Changing a minibinder against a tail assembly chaperone

Target, a tail assembly chaperone: MKLTDFYFADRHAAGSKMPILLPNGDDSGEWLQVMGPDCDASIAAGRAYTAAYRAAQDELAPLEAKCEEKKDFTEYNEQINYRAEELNKQLAVEIVIGWSFDDEFSKDALRELLDQYRGLAQAIGKHHTESRKALSSK

Starting binder: MSEKMRELMGLVDEIDADIRNGRVTEATRENVAQAAKLLYQVGGELTSEDRRRAYDVVMEVDPFAIISVVYDRSQ

Predicted complex (target, then binder):
Amino acid sequence: MKLTDFYFADRHAAGSKMPILLPNGDDSGEWLQVMGPDCDASIAAGRAYTAAYRAAQDELAPLEAKCEEKKDFTEYNEQINYRAEELNKQLAVEIVIGWSFDDEFSKDALRELLDQYRGLAQAIGKHHTESRKALSSK
Amino acid sequence: MSEKMRELMGLVDEIDADIRNGRVTEATRENVAQAAKLLYQVGGELTSEDRRRAYDVVMEVDPFAIISVVYDRSQ
Repeated sequence: MKLTDFYFADRHAAGSKMPILLPNGDDSGEWLQVMGPDCDASIAAGRAYTAAYRAAQDELAPLEAKCEEKKDFTEYNEQINYRAEELNKQLAVEIVIGWSFDDEFSKDALRELLDQYRGLAQAIGKHHTESRKALSSK
Repeated sequence: MSEKMRELMGLVDEIDADIRNGRVTEATRENVAQAAKLLYQVGGELTSEDRRRAYDVVMEVDPFAIISVVYDRSQ
């Protein structure tokens, strides 16, 4: 084997193509290029997500305390989950580096797509995690 | 404490040890997936301190595991 055959971080940074499925499950023929987990950019994105999630928890702590006094957490649950959904889309945006559309790729354009197509952020995350094995092999 | 809560906190302890020892493996990631599922089911019954620790440990390994977790504090 060559030394460069062990350059797994470069392979994860280059990523792999994730097919975009229509809501009915049919292959659209379009794809996203999604980084694998074991590169600096993916690790940094995960750390930024964790910091942002903790910041959201801290910001909502007064609301949680008010909900505890009332014995009703409905509002806190709604607010923390709304913040988490926005953070999940941002995490997905950070690990995509291209697409098959004729439109020029940008993270802003991808974010709009994620706002329009529910479930796509989760698909990106699943592909990212599942790609580890293939990207870390010969 | 319920059986599920004990299982969750046991997984959290095990995952935390894997992180500290630099031994995050496929088995660790399987434990993270199970911990996220248990957080969805019983996370609302944990103290705020235990729940925060569980989230932190899971997110350290795989932030995408948290995507499926709905934060639902009932008490």

Every structure and every effect on binding described here is computed, not measured.

1. Evaluate R52N, D56P, I67L and R73M together: better binder, worse binder, or equivalent? The binder's Arg52 and Asp56 form salt bridges with target Asp58 and Arg54, its Ile67 rests against target Asn88 and Gln122, and its Arg73 grazes target Asn77. Result: A worse binder is predicted. The pose shifts, and binder Leu67 also reaches target Leu91, Ala121 and Gly125, but both salt bridges disappear. That loss, and a proline inside a helix, may outweigh the added packing. The starting binder remains the working design.

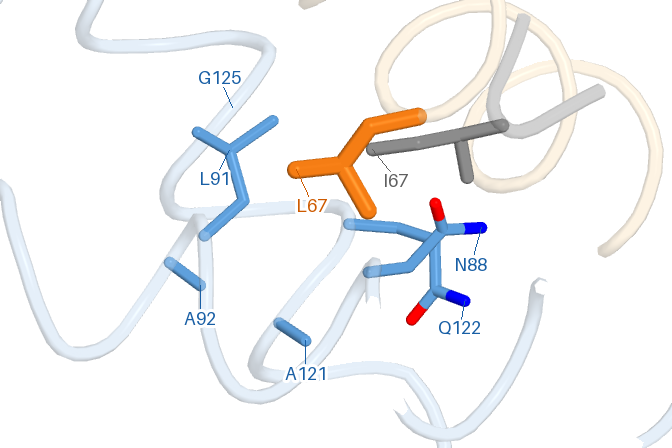
I67L beside target Asn88, Leu91 and Gln122, with the old side chain gray, the new one orange and the target's residues blue. Only one of the repeated predictions is pictured each time, with dashes for its possible hydrogen bonds; the discussion ignores those that don't recur across predictions.

2. Is the E30A, M59A, F64Y and Y71N variant a gain or a loss for binding? On the binder, Glu30 has no steady partner, Met59 lies against target Tyr49, Thr50 and Tyr53, Phe64 against target Leu91 and Ile95, and Tyr71 against target Asn81. Result: Seemingly a large loss, as computed. The binder cannot be placed reliably on the target, so no new contacts show which change is responsible. The variant is dropped.

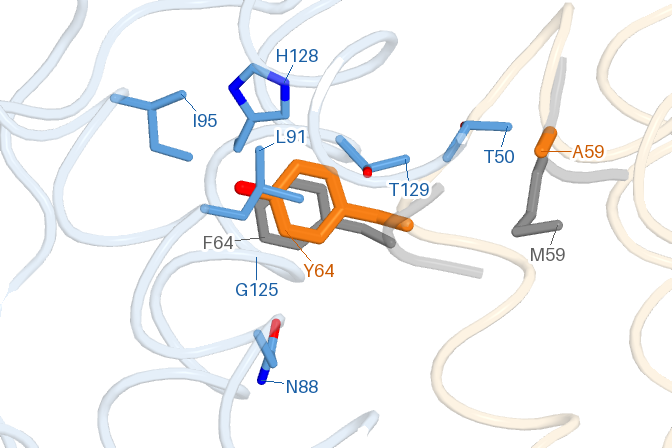
F64Y and M59A with target Thr50, Leu91, Ile95 and His128.

3. Say we engineer F64Y alone into the binder's fourth helix, where Phe64 meets target Leu91 and Ile95. Gain, loss, or no real change? Result: A large predicted gain. Binder Tyr64 keeps both partners, adds target Gly46 and His128, and hydrogen-bonds to the backbone of target Ser42. The ring probably preserves the hydrophobic fit while the hydroxyl anchors it to a polar group nearby. F64Y enters the working design.

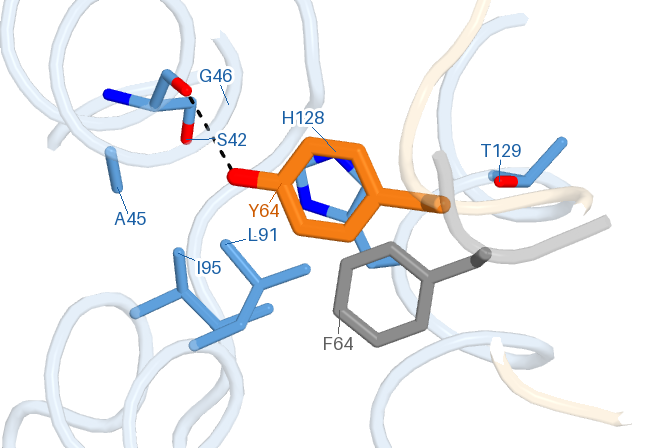
F64Y among target Ser42, Gly46, Leu91, Ile95 and His128.

4. Which direction does affinity move with V70S, given that binder Val70 only brushes target Asn81? Result: Sharply downward, in the prediction. Binder Ser70 finds no steady partner, and nearby Ile67 trades target Gln122 for Gly125. These small movements do not clearly explain so large a drop. The working design keeps Val70.

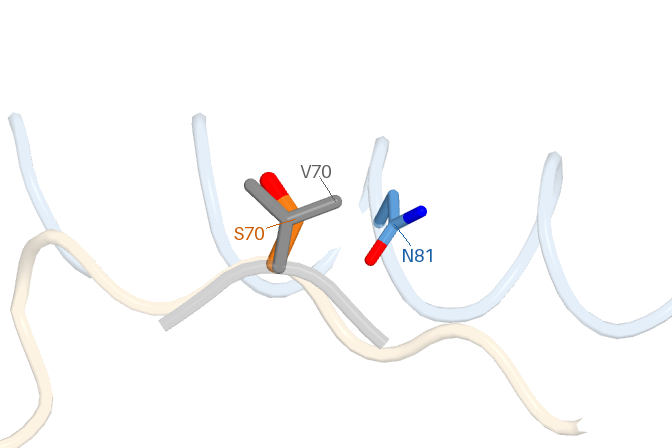
V70S near target Asn81.

5. Binder Gly44, in the second helix, makes no lasting contact with the target. Is G44D worth it? Result: Probably not; binding is predicted to fall steeply. Binder Asp44 just reaches target Asn77. Although other contacts form, binder Ile67 loses its backbone hydrogen bond to target Asn88, and binder Tyr71 leaves target Tyr76 and Ile80. Here the aspartate seems to disturb more than it contributes, and it is not kept.

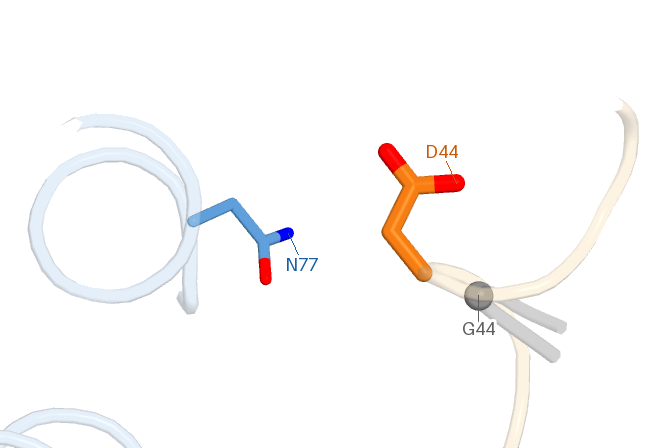
G44D near target Asn77.

6. Evaluate R52Y, M59H, I66A and D72N: better, worse, or equivalent? The binder's Arg52 pairs with target Asp58, its Met59 sits on target Thr50 and Tyr53, its Ile66 skims target Tyr49 and Tyr53, and its Asp72 hydrogen-bonds to target Asn77. Result: A far worse binder is predicted, with no dependable pose. Removing a salt bridge and two hydrophobic side chains at once may be too much, though no single change can be blamed. The working design stands.

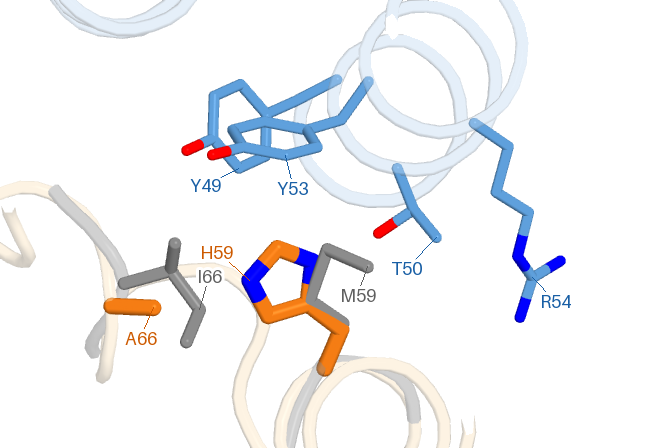
M59H and I66A with target Tyr49, Thr50, Tyr53 and Arg54.

7. Would you call G44D with S68A and V69A a gain or a loss? Binder Gly44 and Val69 have no steady partners, and binder Ser68 lightly touches target Gln122. Result: Seemingly a large loss in modelled binding. In a shifted pose, binder Asp44 meets target Asn77 and binder Ala68 meets target Lys126. However, binder Arg52 loses its salt bridge to target Asp58, and the backbone bond to target Asn88 breaks again. The new contacts apparently do not compensate, and the variant is set aside.

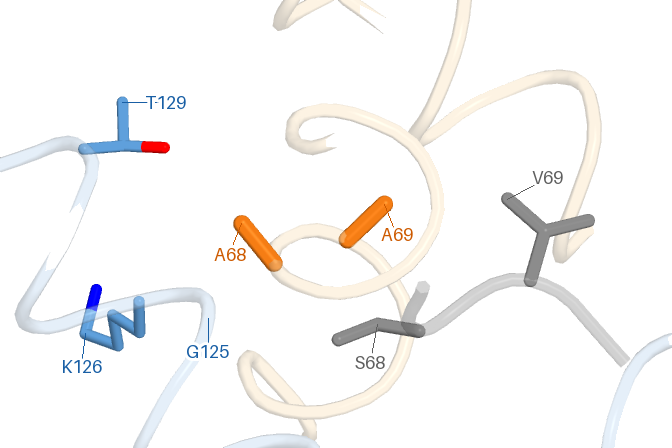
S68A and V69A near target Gly125, Lys126 and Thr129, with the old binder laid onto the new pose.

8. Say we put M59L into the binder's third helix, where Met59 contacts target Thr50 and Tyr53. Gain, loss, or no real change? Result: A predicted loss. Binder Leu59 keeps those partners and adds target Tyr49 and a backbone hydrogen bond to target Thr50, while binder Asp72 loses its bond to target Asn77. Leucine appears to fit locally, so the cost may lie elsewhere. The working design keeps Met59.

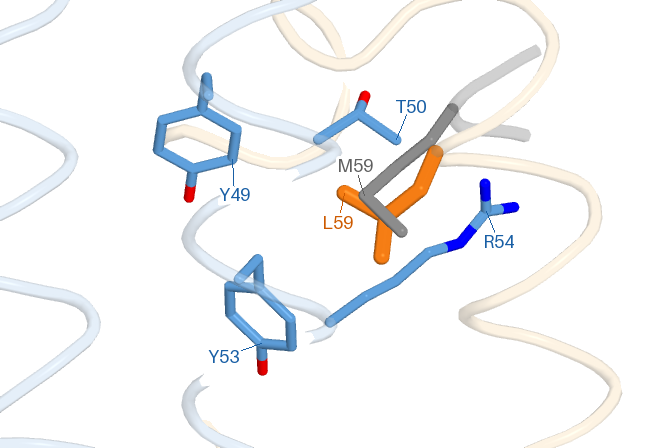
M59L with target Tyr49, Thr50, Tyr53 and Arg54.

9. Which way does affinity move with Q41E, M59L, Y64F and R73L? The binder's Gln41 has no steady contact, its Met59 lies on target Thr50 and Tyr53, and its Tyr64 bonds to target Ser42. Its Arg73 forms salt bridges with target Glu64 and Glu68. Result: Far downward, by prediction. The pose shifts, binder Phe64 cannot make the hydrogen bond, and binder Leu73 only grazes target Glu78 and Asn81. Losing the hydroxyl fits the lesson of variant 3, and losing a positive charge beside two glutamates probably adds to the cost. Nothing is carried forward.

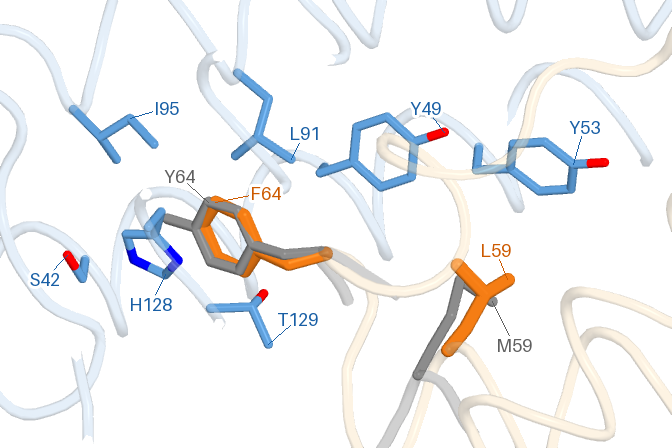
Y64F and M59L with target Ser42, Tyr49, Tyr53, Leu91 and His128.

10. Are R52D, Y55W, Y71H and Q75M worth making? The binder's Arg52 pairs with target Asp58, its Tyr55 leans on target Tyr53, its Tyr71 contacts target Tyr76, Ile80 and Asn81, and its Gln75 brushes target Phe73. Result: Not for binding; about the same strength is expected. The binder sits in a different pose. Its Asp52 pairs with target Arg54 but lies near the like-charged Asp58, its Trp55 spreads from target Thr50 to Gln57, and its His71 hydrogen-bonds to target Asn88 and Gln122. Gains and losses may cancel. The working design is unchanged.

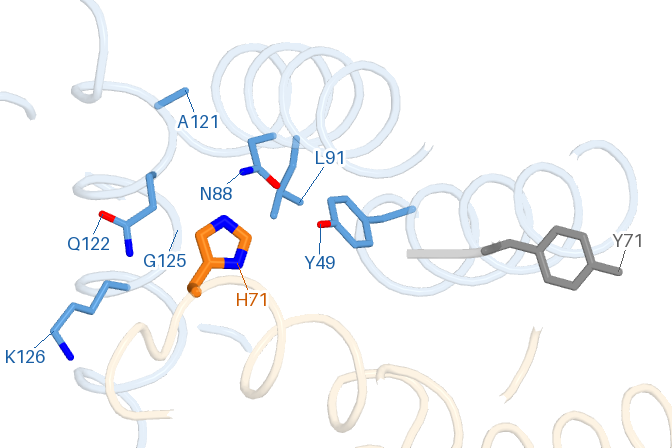
Y71H near target Tyr49, Asn88, Gln122 and Lys126, with the old binder laid onto the new pose.

11. Binder Tyr71 rests on target Tyr76 and Ile80 and makes a backbone hydrogen bond to target Asn81. Evaluate Y71N: better, worse, or equivalent? Result: Much worse, as computed. The pose shifts, leaving binder Asn71 against target Gln122, and neighbouring binder residues lose bonds to target Asn88, Asn77 and Glu64. A small amide probably cannot brace this helix as an aromatic ring does. Tyr71 stays in the working design.

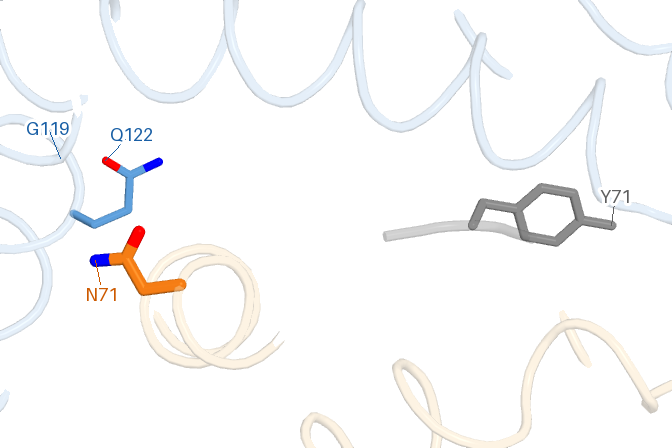
Y71N near target Gly119 and Gln122, with the old binder laid onto the new pose.

12. In your view, is R52M with I67Q and D72N a gain or a loss? The binder's Arg52 pairs with target Asp58, its Ile67 nestles among target Asn88, Leu91 and Gln122, and its Asp72 bonds to target Asn77. Result: Seemingly a heavy loss in predicted binding. No trustworthy pose emerges. A polar glutamine may suit the area around target Leu91 poorly, but two charges vanish in the same step, so the cause is uncertain. All three changes are discarded.

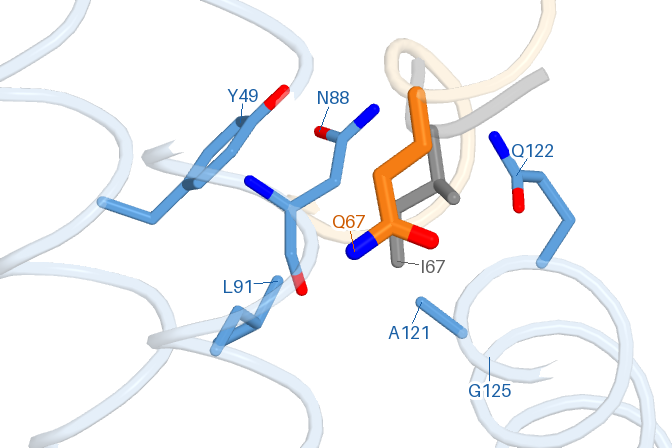
I67Q near target Asn88, Leu91 and Gln122, with the variant laid onto the earlier design's pose.

13. Say we make S68A alone, where binder Ser68 just skims target Gln122. Gain, loss, or no real change? Result: A large loss is predicted. Binder Ala68 has no steady partner, and contacts with target Thr50 and Gly46 fall away elsewhere, as does the backbone bond to target Asn88. Serine may help seat the helix, but its own faint contact does not explain the effect. The working design keeps Ser68.

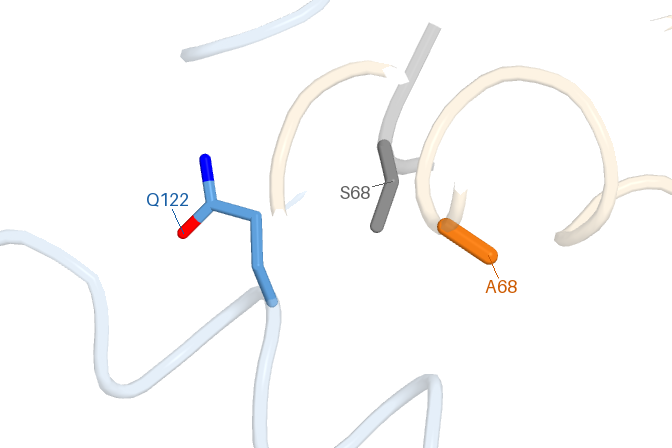
S68A near target Gln122.

14. Where does affinity go with R51H, M59W and R73N? The binder's Arg51 hydrogen-bonds to target Tyr76, its Met59 touches target Thr50 and Tyr53, and its Arg73 pairs with target Glu64 and Glu68. Result: Steeply downward, in the model. The binder has no reliable placement. Tryptophan could be too bulky here, and the shorter replacements lack arginine's reach and firm charge, but these effects cannot be separated. None is adopted.

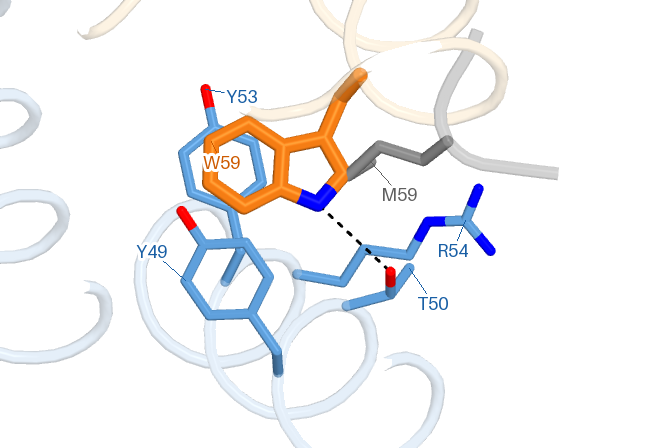
M59W with target Tyr49, Thr50, Tyr53 and Arg54.

15. Binder Ser48, in the third helix, hydrogen-bonds to target Glu64. Is S48V worth it? Result: Probably not; a large fall in binding is predicted. Binder Val48 lies against target Glu64 and Phe73 but has no hydroxyl to offer. In this setting, the packing seems a poor trade for the hydrogen bond. The working design keeps Ser48.

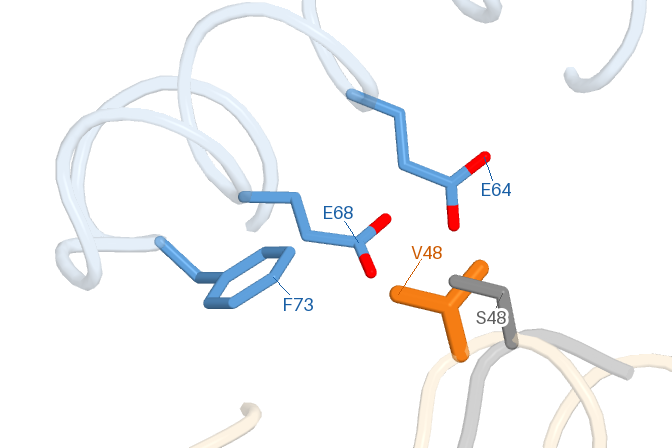
S48V with target Glu64, Glu68 and Phe73.

16. Evaluate G44D, S48V, I66L and V70S together: better, worse, or equivalent? The binder's Gly44 has no steady partner, its Ser48 bonds to target Glu64, its Ile66 grazes target Tyr49 and Tyr53, and its Val70 grazes target Asn81. Result: A better binder is predicted. The pose shifts, and binder Asp44 hydrogen-bonds to target Asn77 and Asn81, as binder Ser70 does to target Gln122. Binder Val48 fits against target Glu64, Phe73 and Tyr76, and binder Leu66 against target Tyr49. The salt bridge to target Asp58 and the backbone bond to target Asn88 are lost, so neither appears indispensable. Three of these changes fare badly alone, which suggests that the shift gives them better partners; I66L is not tested separately. All four join the working design.

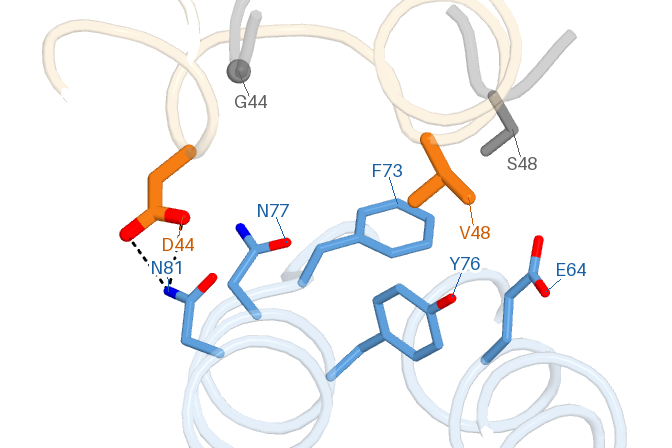
S48V and G44D with target Glu64, Phe73, Tyr76, Asn77 and Asn81.

17. Would you judge K37Q, M59L and V69A a gain or a loss? Binder Lys37 and Val69 make no lasting contact, while binder Met59 now covers target Tyr49, Thr50 and Tyr53. Result: Seemingly a gain in predicted binding. Binder Leu59 lies along target Thr50, Tyr53 and Arg54, with a backbone hydrogen bond to Thr50. Binder Val48 gains a backbone bond to target Glu68, and binder Asp44 leaves target Asn81 and meets Phe73. Since M59L alone loses in variant 8, the gain may depend on the altered surroundings or on its two companions. All three are carried forward.

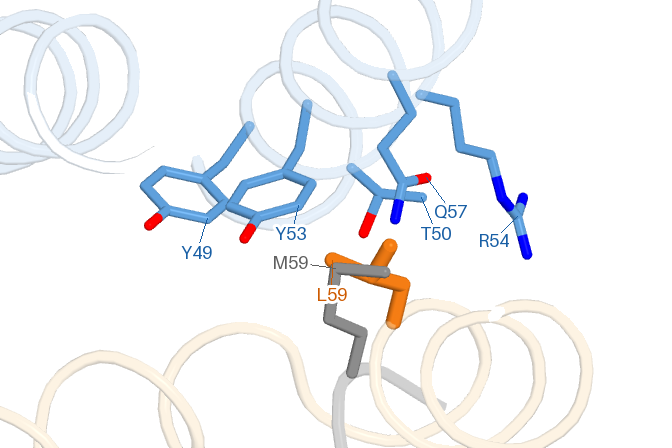
M59L with target Thr50, Tyr53, Arg54 and Gln57.

The best design overall is variant 17, which carries K37Q, G44D, S48V, M59L, F64Y, I66L, V69A and V70S and is predicted to bind far better than the starting binder.

Its sequence: MSEKMRELMGLVDEIDADIRNGRVTEATRENVAQAAQLLYQVGDELTVEDRRRAYDVVLEVDPYALISASYDRSQ

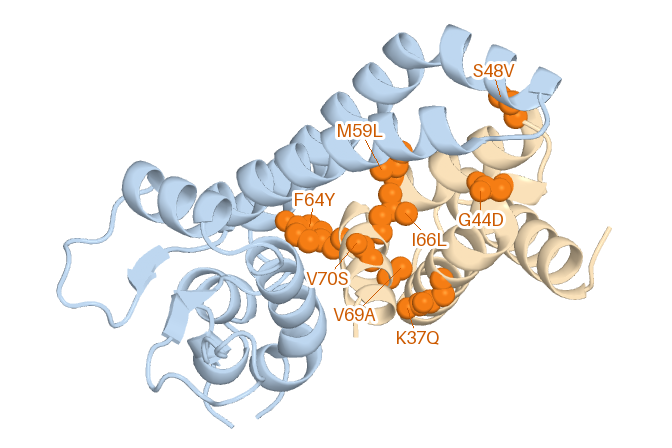
The whole final complex, with the target pale blue, the binder pale orange and the side chains that differ from the start as orange spheres.

What does this target want from a binder? The predictions most clearly favor tyrosine at binder position 64, with its ring against target Leu91 and His128 and its hydroxyl within reach of the Ser42 backbone. Along the same helix they favor keeping hydrophobic Ile67, beside target Asn88 and Leu91, and an aromatic ring at 71. On the binder's third helix, they favor a medium-sized hydrophobic side chain at 59, methionine or leucine depending on context, against target Thr50 and Tyr53. In the best design, complementary charges surround that patch: binder Arg51 and Arg52 face target Glu64 and Asp58, and binder Asp56 and Glu60 face target Arg54.

Binder Asp44, Val48 and Ser70 are favored as a group alongside Leu66, and disfavored one at a time. The predictions also argue against asparagine at binder position 71 and alanine at 68. More tentatively, because they appear only among other changes, they argue against proline at 56, glutamine at 67, and alanine, histidine or tryptophan at 59.